# Shaping a minibinder against an alphaproteobacterial cytochrome c

The target was a cytochrome c from Alphaproteobacteria, a member of a family of heme proteins known for electron transfer. Its binding site, assembled from loops and pieces of helix and strand, mixed hydrophobic side chains with charged groups and exposed backbone.

Target sequence: MRKVIALGGAALMTALSITSVRAAEAPAKIQKDCAVCHQMSGPASPDLAARQTRKGPPLFFTGNKFRRDWLEAWLQKPTRIRPAGDFAPDHAAKGPEGDAVDAASLSGHPAVDAPAAKQIADYLMTLTPNTALLAKEDYTPGRVSARIGAMDFVKFKGCSGCHKDTPKYGGFSGPELHTAWQRLQPPFIVSYIRDPAAWEPRTLMPNKHLNTAGIHKLANYLRTIGEKPEKAK

Starting minibinder, 77 residues: MTKVELMDKFIDLKREVSKVKDGDEKSKVFDEIFIVVEQLLKIVKPDKREFYFIHIKKILKMQGASEEKIEALKKKL

Folding the sequences together gives this model.
Amino acid sequence: MRKVIALGGAALMTALSITSVRAAEAPAKIQKDCAVCHQMSGPASPDLAARQTRKGPPLFFTGNKFRRDWLEAWLQKPTRIRPAGDFAPDHAAKGPEGDAVDAASLSGHPAVDAPAAKQIADYLMTLTPNTALLAKEDYTPGRVSARIGAMDFVKFKGCSGCHKDTPKYGGFSGPELHTAWQRLQPPFIVSYIRDPAAWEPRTLMPNKHLNTAGIHKLANYLRTIGEKPEKAK
Amino acid sequence: MTKVELMDKFIDLKREVSKVKDGDEKSKVFDEIFIVVEQLLKIVKPDKREFYFIHIKKILKMQGASEEKIEALKKKL
């Protein structure tokens, strides 16, 4: 029995060695490919110049931010989440009905096949440097009616100034939020509203200093609009 | 200062103003914000200036900036 324990220890060391080699090779390739547009390692960019040359959000806390199933599907059929890209004033133009997005100034996101999407999602979902920020949140997802939630989002808190809560309503300077519940982990939604700069120090999203109940009401509204059957169409 | 340097300074001041208590200290931080924003708007291309102003105005209103000072800034452009 003591000789079997020693052999078991050697097998464990071998398994750890194999795991380390595969993890290093896969992350390096994915990091190289994604780093053209995304920050792949922390901390969040220390200066705006470096952030503004990138075409997409930081990915080094993906496992704290996105839902796995959504991310894997999105990589195969990407949609535009930021209607005016990374900085809206550079992608705005005068349209016949007022300010509009200059679609010609924007680039699409490359699509990948299902095996590549799985491999990328497997890696990105391991990136969880900000688990401590999420652990501070004591949020149980609830609901608020779409009518009451929209009044709060639009009238009382002014989130629609920068964010769309439907495909056709709201500002285009921030990411659209009508799919936020499908794409984002609930504790991340709450944590980001509480203190956006804790995640992205160079963000333009204001801290509104909402109390916990106010933050949870917004998150509950995002759930209500995100789980509507008509959004799938 | 460059556009990027002015935007960085705006972001720093925006974060500072969210941390100070209402009153004279917060008002002084807003005064610095308005100086930086005016400089920024004067160096952006004229055809983009209104889009910069509208975007920044939304942020400033959510931070509690004075409506009167926002309107005064608009008149300087």

The binder's helix 1 lay along target L48, R202 and L204, while helix 3 covered target F87 and P89 and reached D99, G161 and P206. All structures and binding changes here came from a prediction model's view of each interface, and none was measured.

## The edges of the site and the P89 patch

Per the model, R15→Q/K48→R probably raised affinity, and this mutant became the current lead. Binder R15 had rested against target A197, close to the like charge of R202. Glutamine removed that repulsion and hydrogen-bonded to the backbone of target P201. Binder R48 kept the lysine's bond to the target backbone at A92 and added one at P89. Either mutation could have supplied the gain.

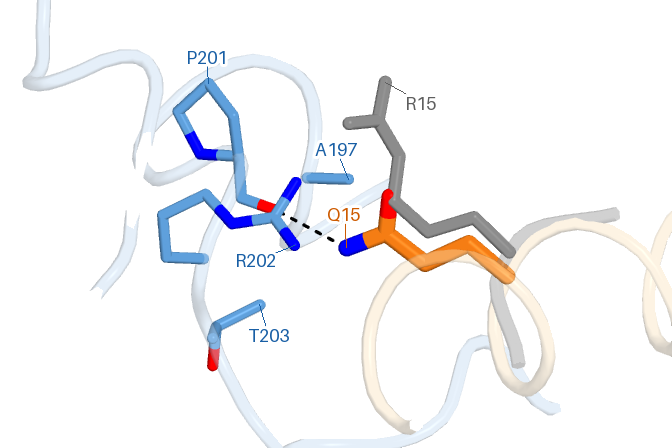
R15→Q beside target A197, P201 and R202, with the old side chain gray, the new one orange and target residues blue. Dashes in these pictures mark polar contacts in a single prediction; the text follows the consensus of the predictions, so the two can differ.

In the F51→H/H55→L mutant, predicted recognition was better again, making it the current lead. Binder H51 retained most of the phenylalanine's contacts and added a hydrogen bond to target D99. Binder L55 lay against target F87 and P89, where histidine had met P89 and L204. A polar ring by the aspartate and an aliphatic group on the hydrophobic patch apparently outweighed lost polar links to target K94 and D90.

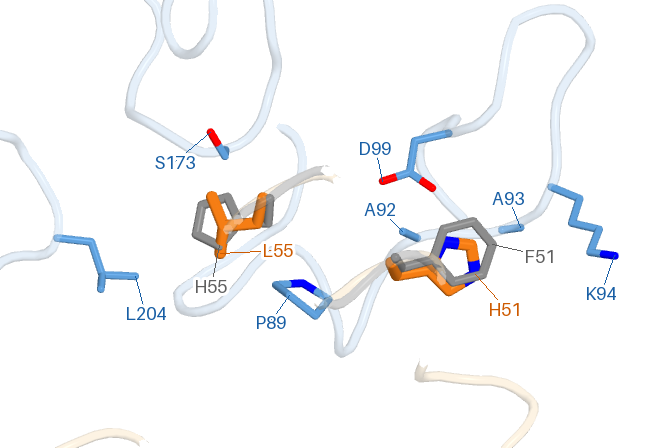
F51→H/H55→L among target P89, A92, A93, D99 and L204.

With F10→I/R48→V, engagement was expected to be severely impaired. Binder I10 lost the ring's contact with target L204, and V48 only grazed target P89, its side chain unable to replace arginine's hydrogen bonds. Both helices gave something up, so I could not apportion the blame.

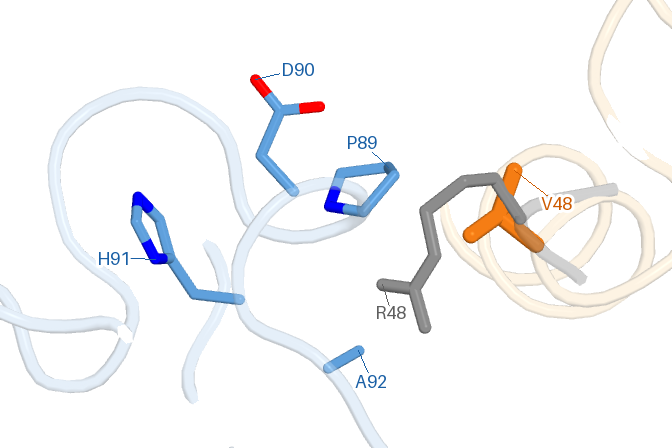
R48→V near target P89, D90 and A92.

The computed verdict on M7→R/D8→L/F10→V/R48→K was strongly detrimental, and the model could not place the binder reliably. In the current lead, M7 touched target F87, F10 touched L204, and D8 formed salt bridges with target R51 and R202. Putting charge on a hydrophobic patch while removing it beside the arginines plausibly hurt, although no mutation was isolated.

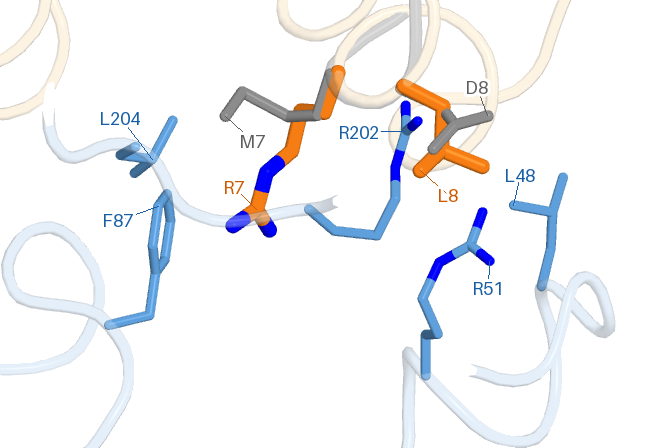
D8→L and M7→R overlaid on the earlier design's pose, with target L48, R51, F87 and R202.

## Around target D99, L48 and L204

Engineered into the current lead, D31→N/I54→N left predicted binding about the same and was not kept. Binder position 31, on helix 2, had no stable target contact either way. Binder N54 exchanged isoleucine's contact with target G98 for a hydrogen bond to D99, seemingly an even trade.

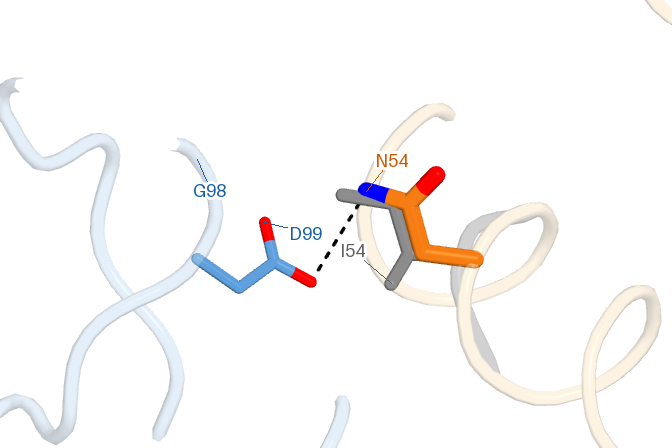
I54→N next to target G98 and D99.

By the model's estimate, V4→I/K58→S probably did not alter affinity, and the current lead stood. Binder I4 stayed against target L48, with A49 replacing Q52 as its other neighbour. Binder S58 only brushed target G161 and C162, which suggested that the lysine's hydrogen bond to the G161 backbone was dispensable.

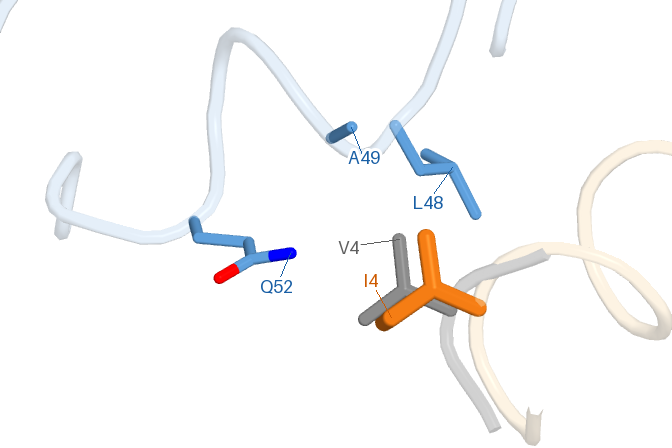
V4→I with target L48, A49 and Q52.

In the E5→W/I59→A mutant, predicted recognition was far poorer, with no trustworthy placement of the binder. Binder E5 had touched target L48, but the previous two mutants had shed that contact harmlessly. I therefore suspected the loss of binder I59's bulk against target L204, though the large tryptophan might also have interfered.

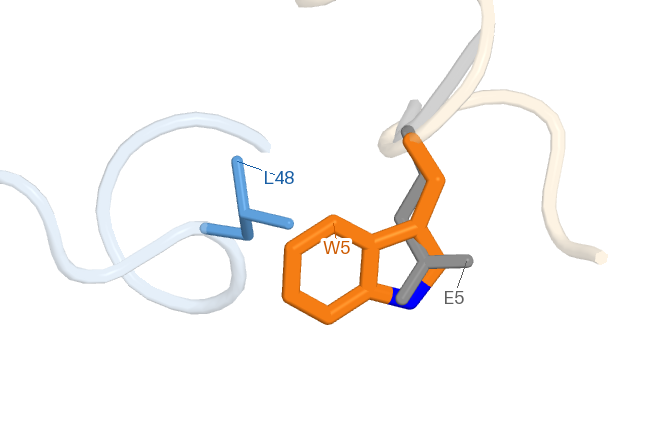
E5→W superimposed on the earlier design's pose beside target L48.

Once the binder took on I11→L/Q63→N, its modelled engagement was impaired. Binder L11 kept target R202 but exchanged L204 for L48, while position 63 remained marginal near target P206. Isoleucine's branching may have fitted L204 better than that of its isomer.

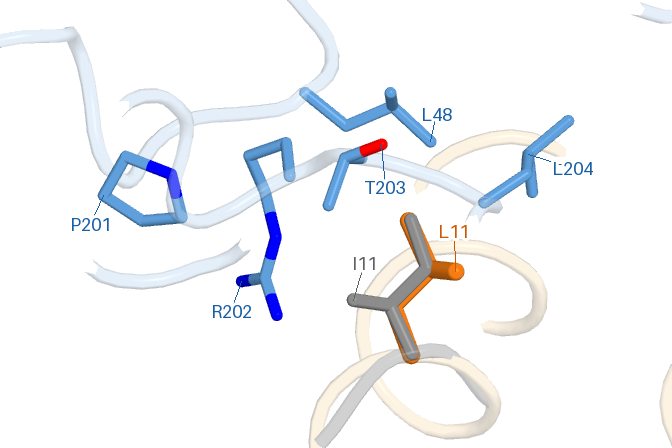
I11→L amid target L48, R202 and L204.

## Binder rings and the F87 to D99 stretch

For D12→N/Y52→K, the prediction was heavily unfavorable. Binder N12 reduced a salt bridge with target R202 to a hydrogen bond. Binder K52 reached the backbone of target P89 but gave up tyrosine's ring contacts with F87 and P89, and binder F10 also left target L204. Lost charge pairing and lost hydrophobic cover could both have contributed.

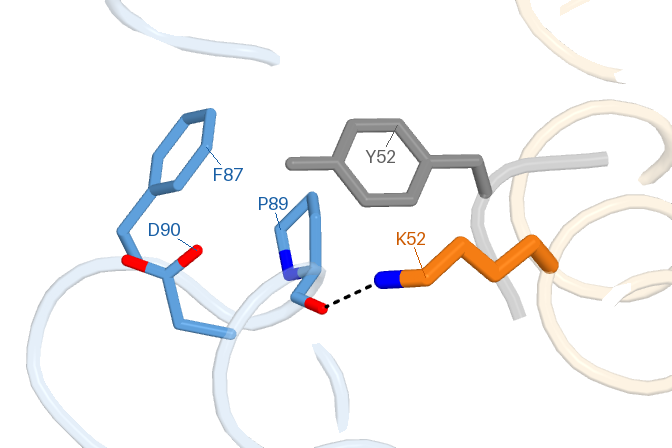
Y52→K facing target F87, P89 and D90.

Introduced into the current lead, E5→I/H51→L loosened predicted binding. Binder I5 made no lasting contact, and L51 held target A92 and A93 but lost P89 and D99, including the hydrogen bond. Since binder E5's contact had looked expendable, the histidine seemed the more important loss.

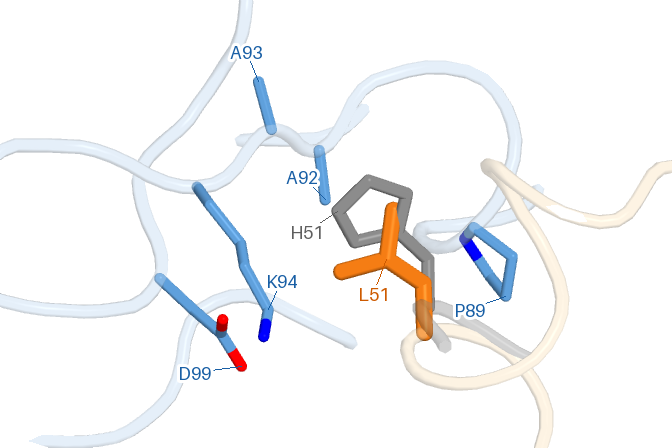
H51→L with target P89, A92, A93 and D99.

According to the model, H51→D/Y52→W probably lowered affinity sharply. Binder D51 bonded to the backbone of target K94 but lost P89 and D99, perhaps repelled by the latter's carboxylate. Binder W52 touched target P89 and bonded to its backbone, yet missed F87, as lysine had. The new hydrogen bonds evidently did not compensate.

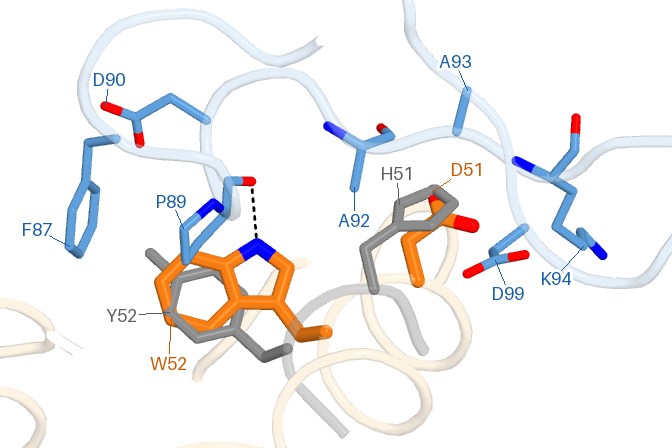
H51→D/Y52→W alongside target F87, P89, K94 and D99.

## The P201 to H209 loop and its surroundings

In the I11→F/E50→G mutant, computed recognition was poorer. Binder F11 still met target R202 and L204, but binder F10 lost L204 and M62 lost target K208, as though the larger ring had disturbed the fit. Binder E50 had barely reached target K94, although glycine could have destabilized helix 3.

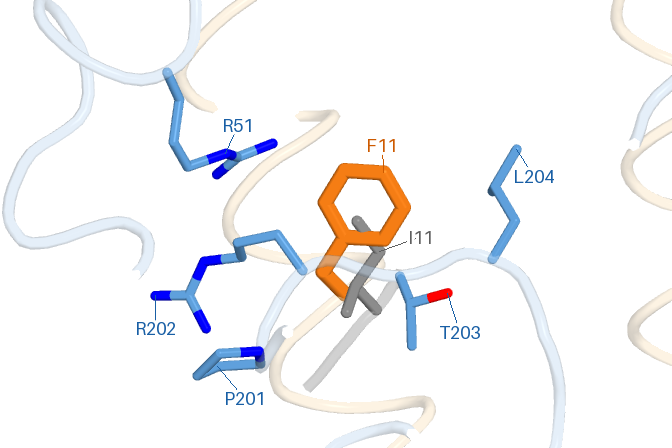
I11→F near target R202, T203 and L204.

With S18→T/H51→M/L55→Y/I59→M, engagement was predicted to suffer greatly. Binder T18 kept a backbone hydrogen bond with target H209, and M59 stayed on target L204. However, binder M51 lost target P89 and D99, and Y55 left target F87 for A88 and S173. Those losses offered a possible explanation, despite new salt bridges to target D102 and K94.

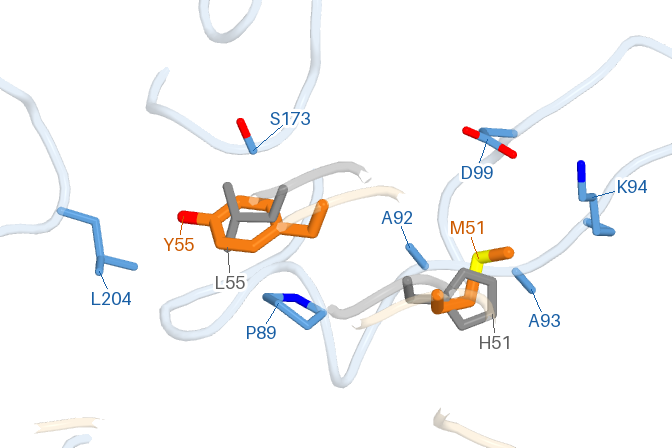
H51→M and L55→Y among target P89, A92, D99 and S173.

The model judged I59→Y/Q63→V highly detrimental and found no dependable binding arrangement. Binder I59 had sat against target L204, whereas Q63 only skimmed P206 and N207. Tyrosine might have been too bulky, but there were no reliable new contacts to test that idea.

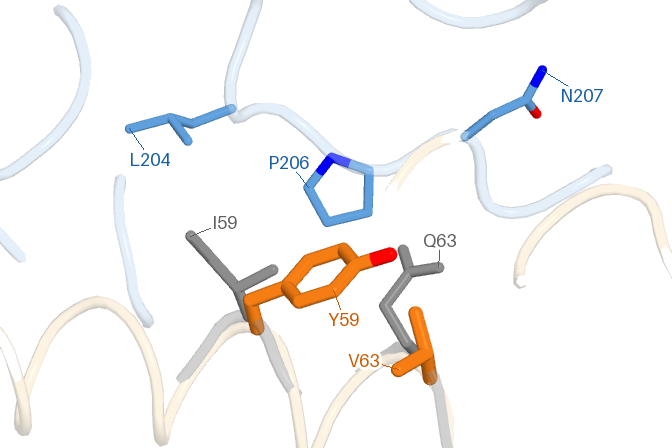
I59→Y/Q63→V placed on the earlier design's pose, with target L204, P206 and N207.

Built into the current lead, Q15→M/I54→L roughly preserved predicted binding and was not carried forward. Binder M15 lost the hydrogen bond to target P201, while L54 stayed against target D99. This hinted that any benefit at binder position 15 had come more from removing positive charge than from glutamine's bond.

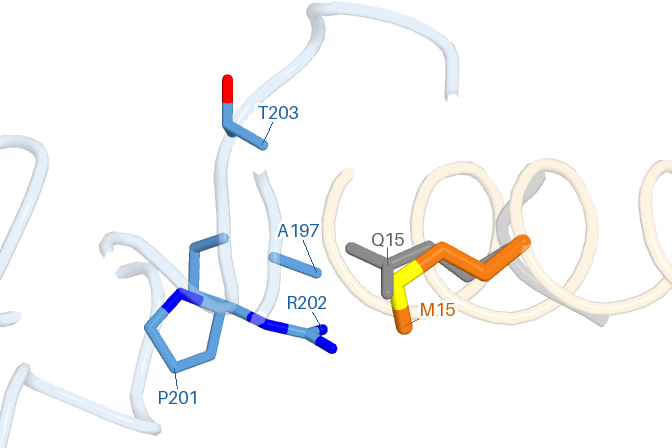
Q15→M by target A197, P201 and R202.

Per the model, E38→D/I54→N/K58→P/S66→P probably boosted affinity, and it became the current lead. Binder N54 again hydrogen-bonded to target D99, and P58 traded lysine's hydrogen bond at target G161 for close contact with both G161 and C162. Binder positions 38 and 66 made no persistent target contact. Because I54→N had appeared in a neutral mutant, the compact ring of P58 was an attractive explanation, though indirect effects of the other mutations remained possible.

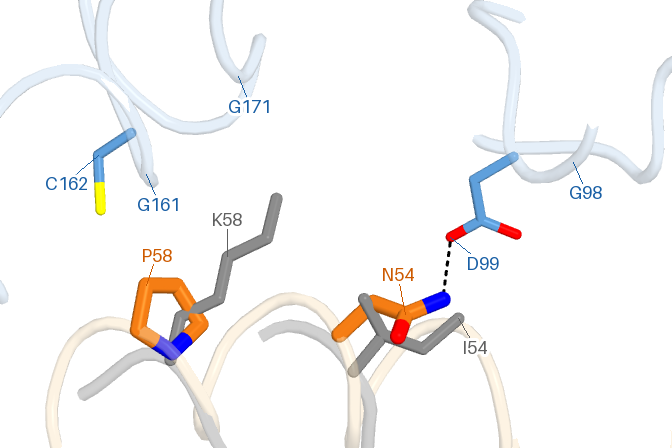
K58→P and I54→N with target G98, D99, G161 and C162.

## The whole interface

That mutant was the best overall, carrying R15→Q/E38→D/K48→R/F51→H/I54→N/H55→L/K58→P/S66→P. It was predicted to bind far better than the starting design, with a confidently modelled interface.

Final sequence: MTKVELMDKFIDLKQEVSKVKDGDEKSKVFDEIFIVVDQLLKIVKPDRREHYFNLIKPILKMQGAPEEKIEALKKKL

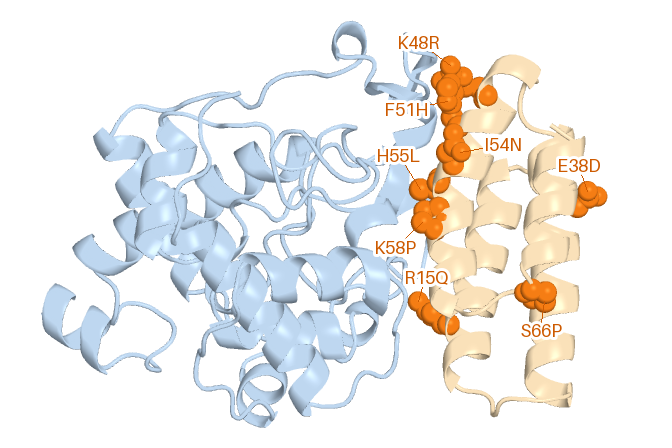
The final complex, with the target pale blue, the binder pale orange and side chains that differ from the start as orange spheres.

The predictions favored hydrophobic cover for target F87, P89 and L204, supplied by binder M7, F10, I11, Y52, L55 and I59. Around that core they favored acids at binder positions 8 and 12 to pair with target R202, and a neutral residue at 15. On helix 3 they preferred arginine at 48 for the target's exposed backbone, histidine at 51 to touch P89 while bonding to D99, and possibly proline at 58. Binder positions 4 and 54 tolerated the replacements tried.

Because mutations always came in groups, the warnings were inferences. The predictions argued against charge at binder positions 7 or 52, shrinking F10, reshaping I11 or I59, removing the acids that faced target R202, and any replacement of binder H51 that abandoned target D99.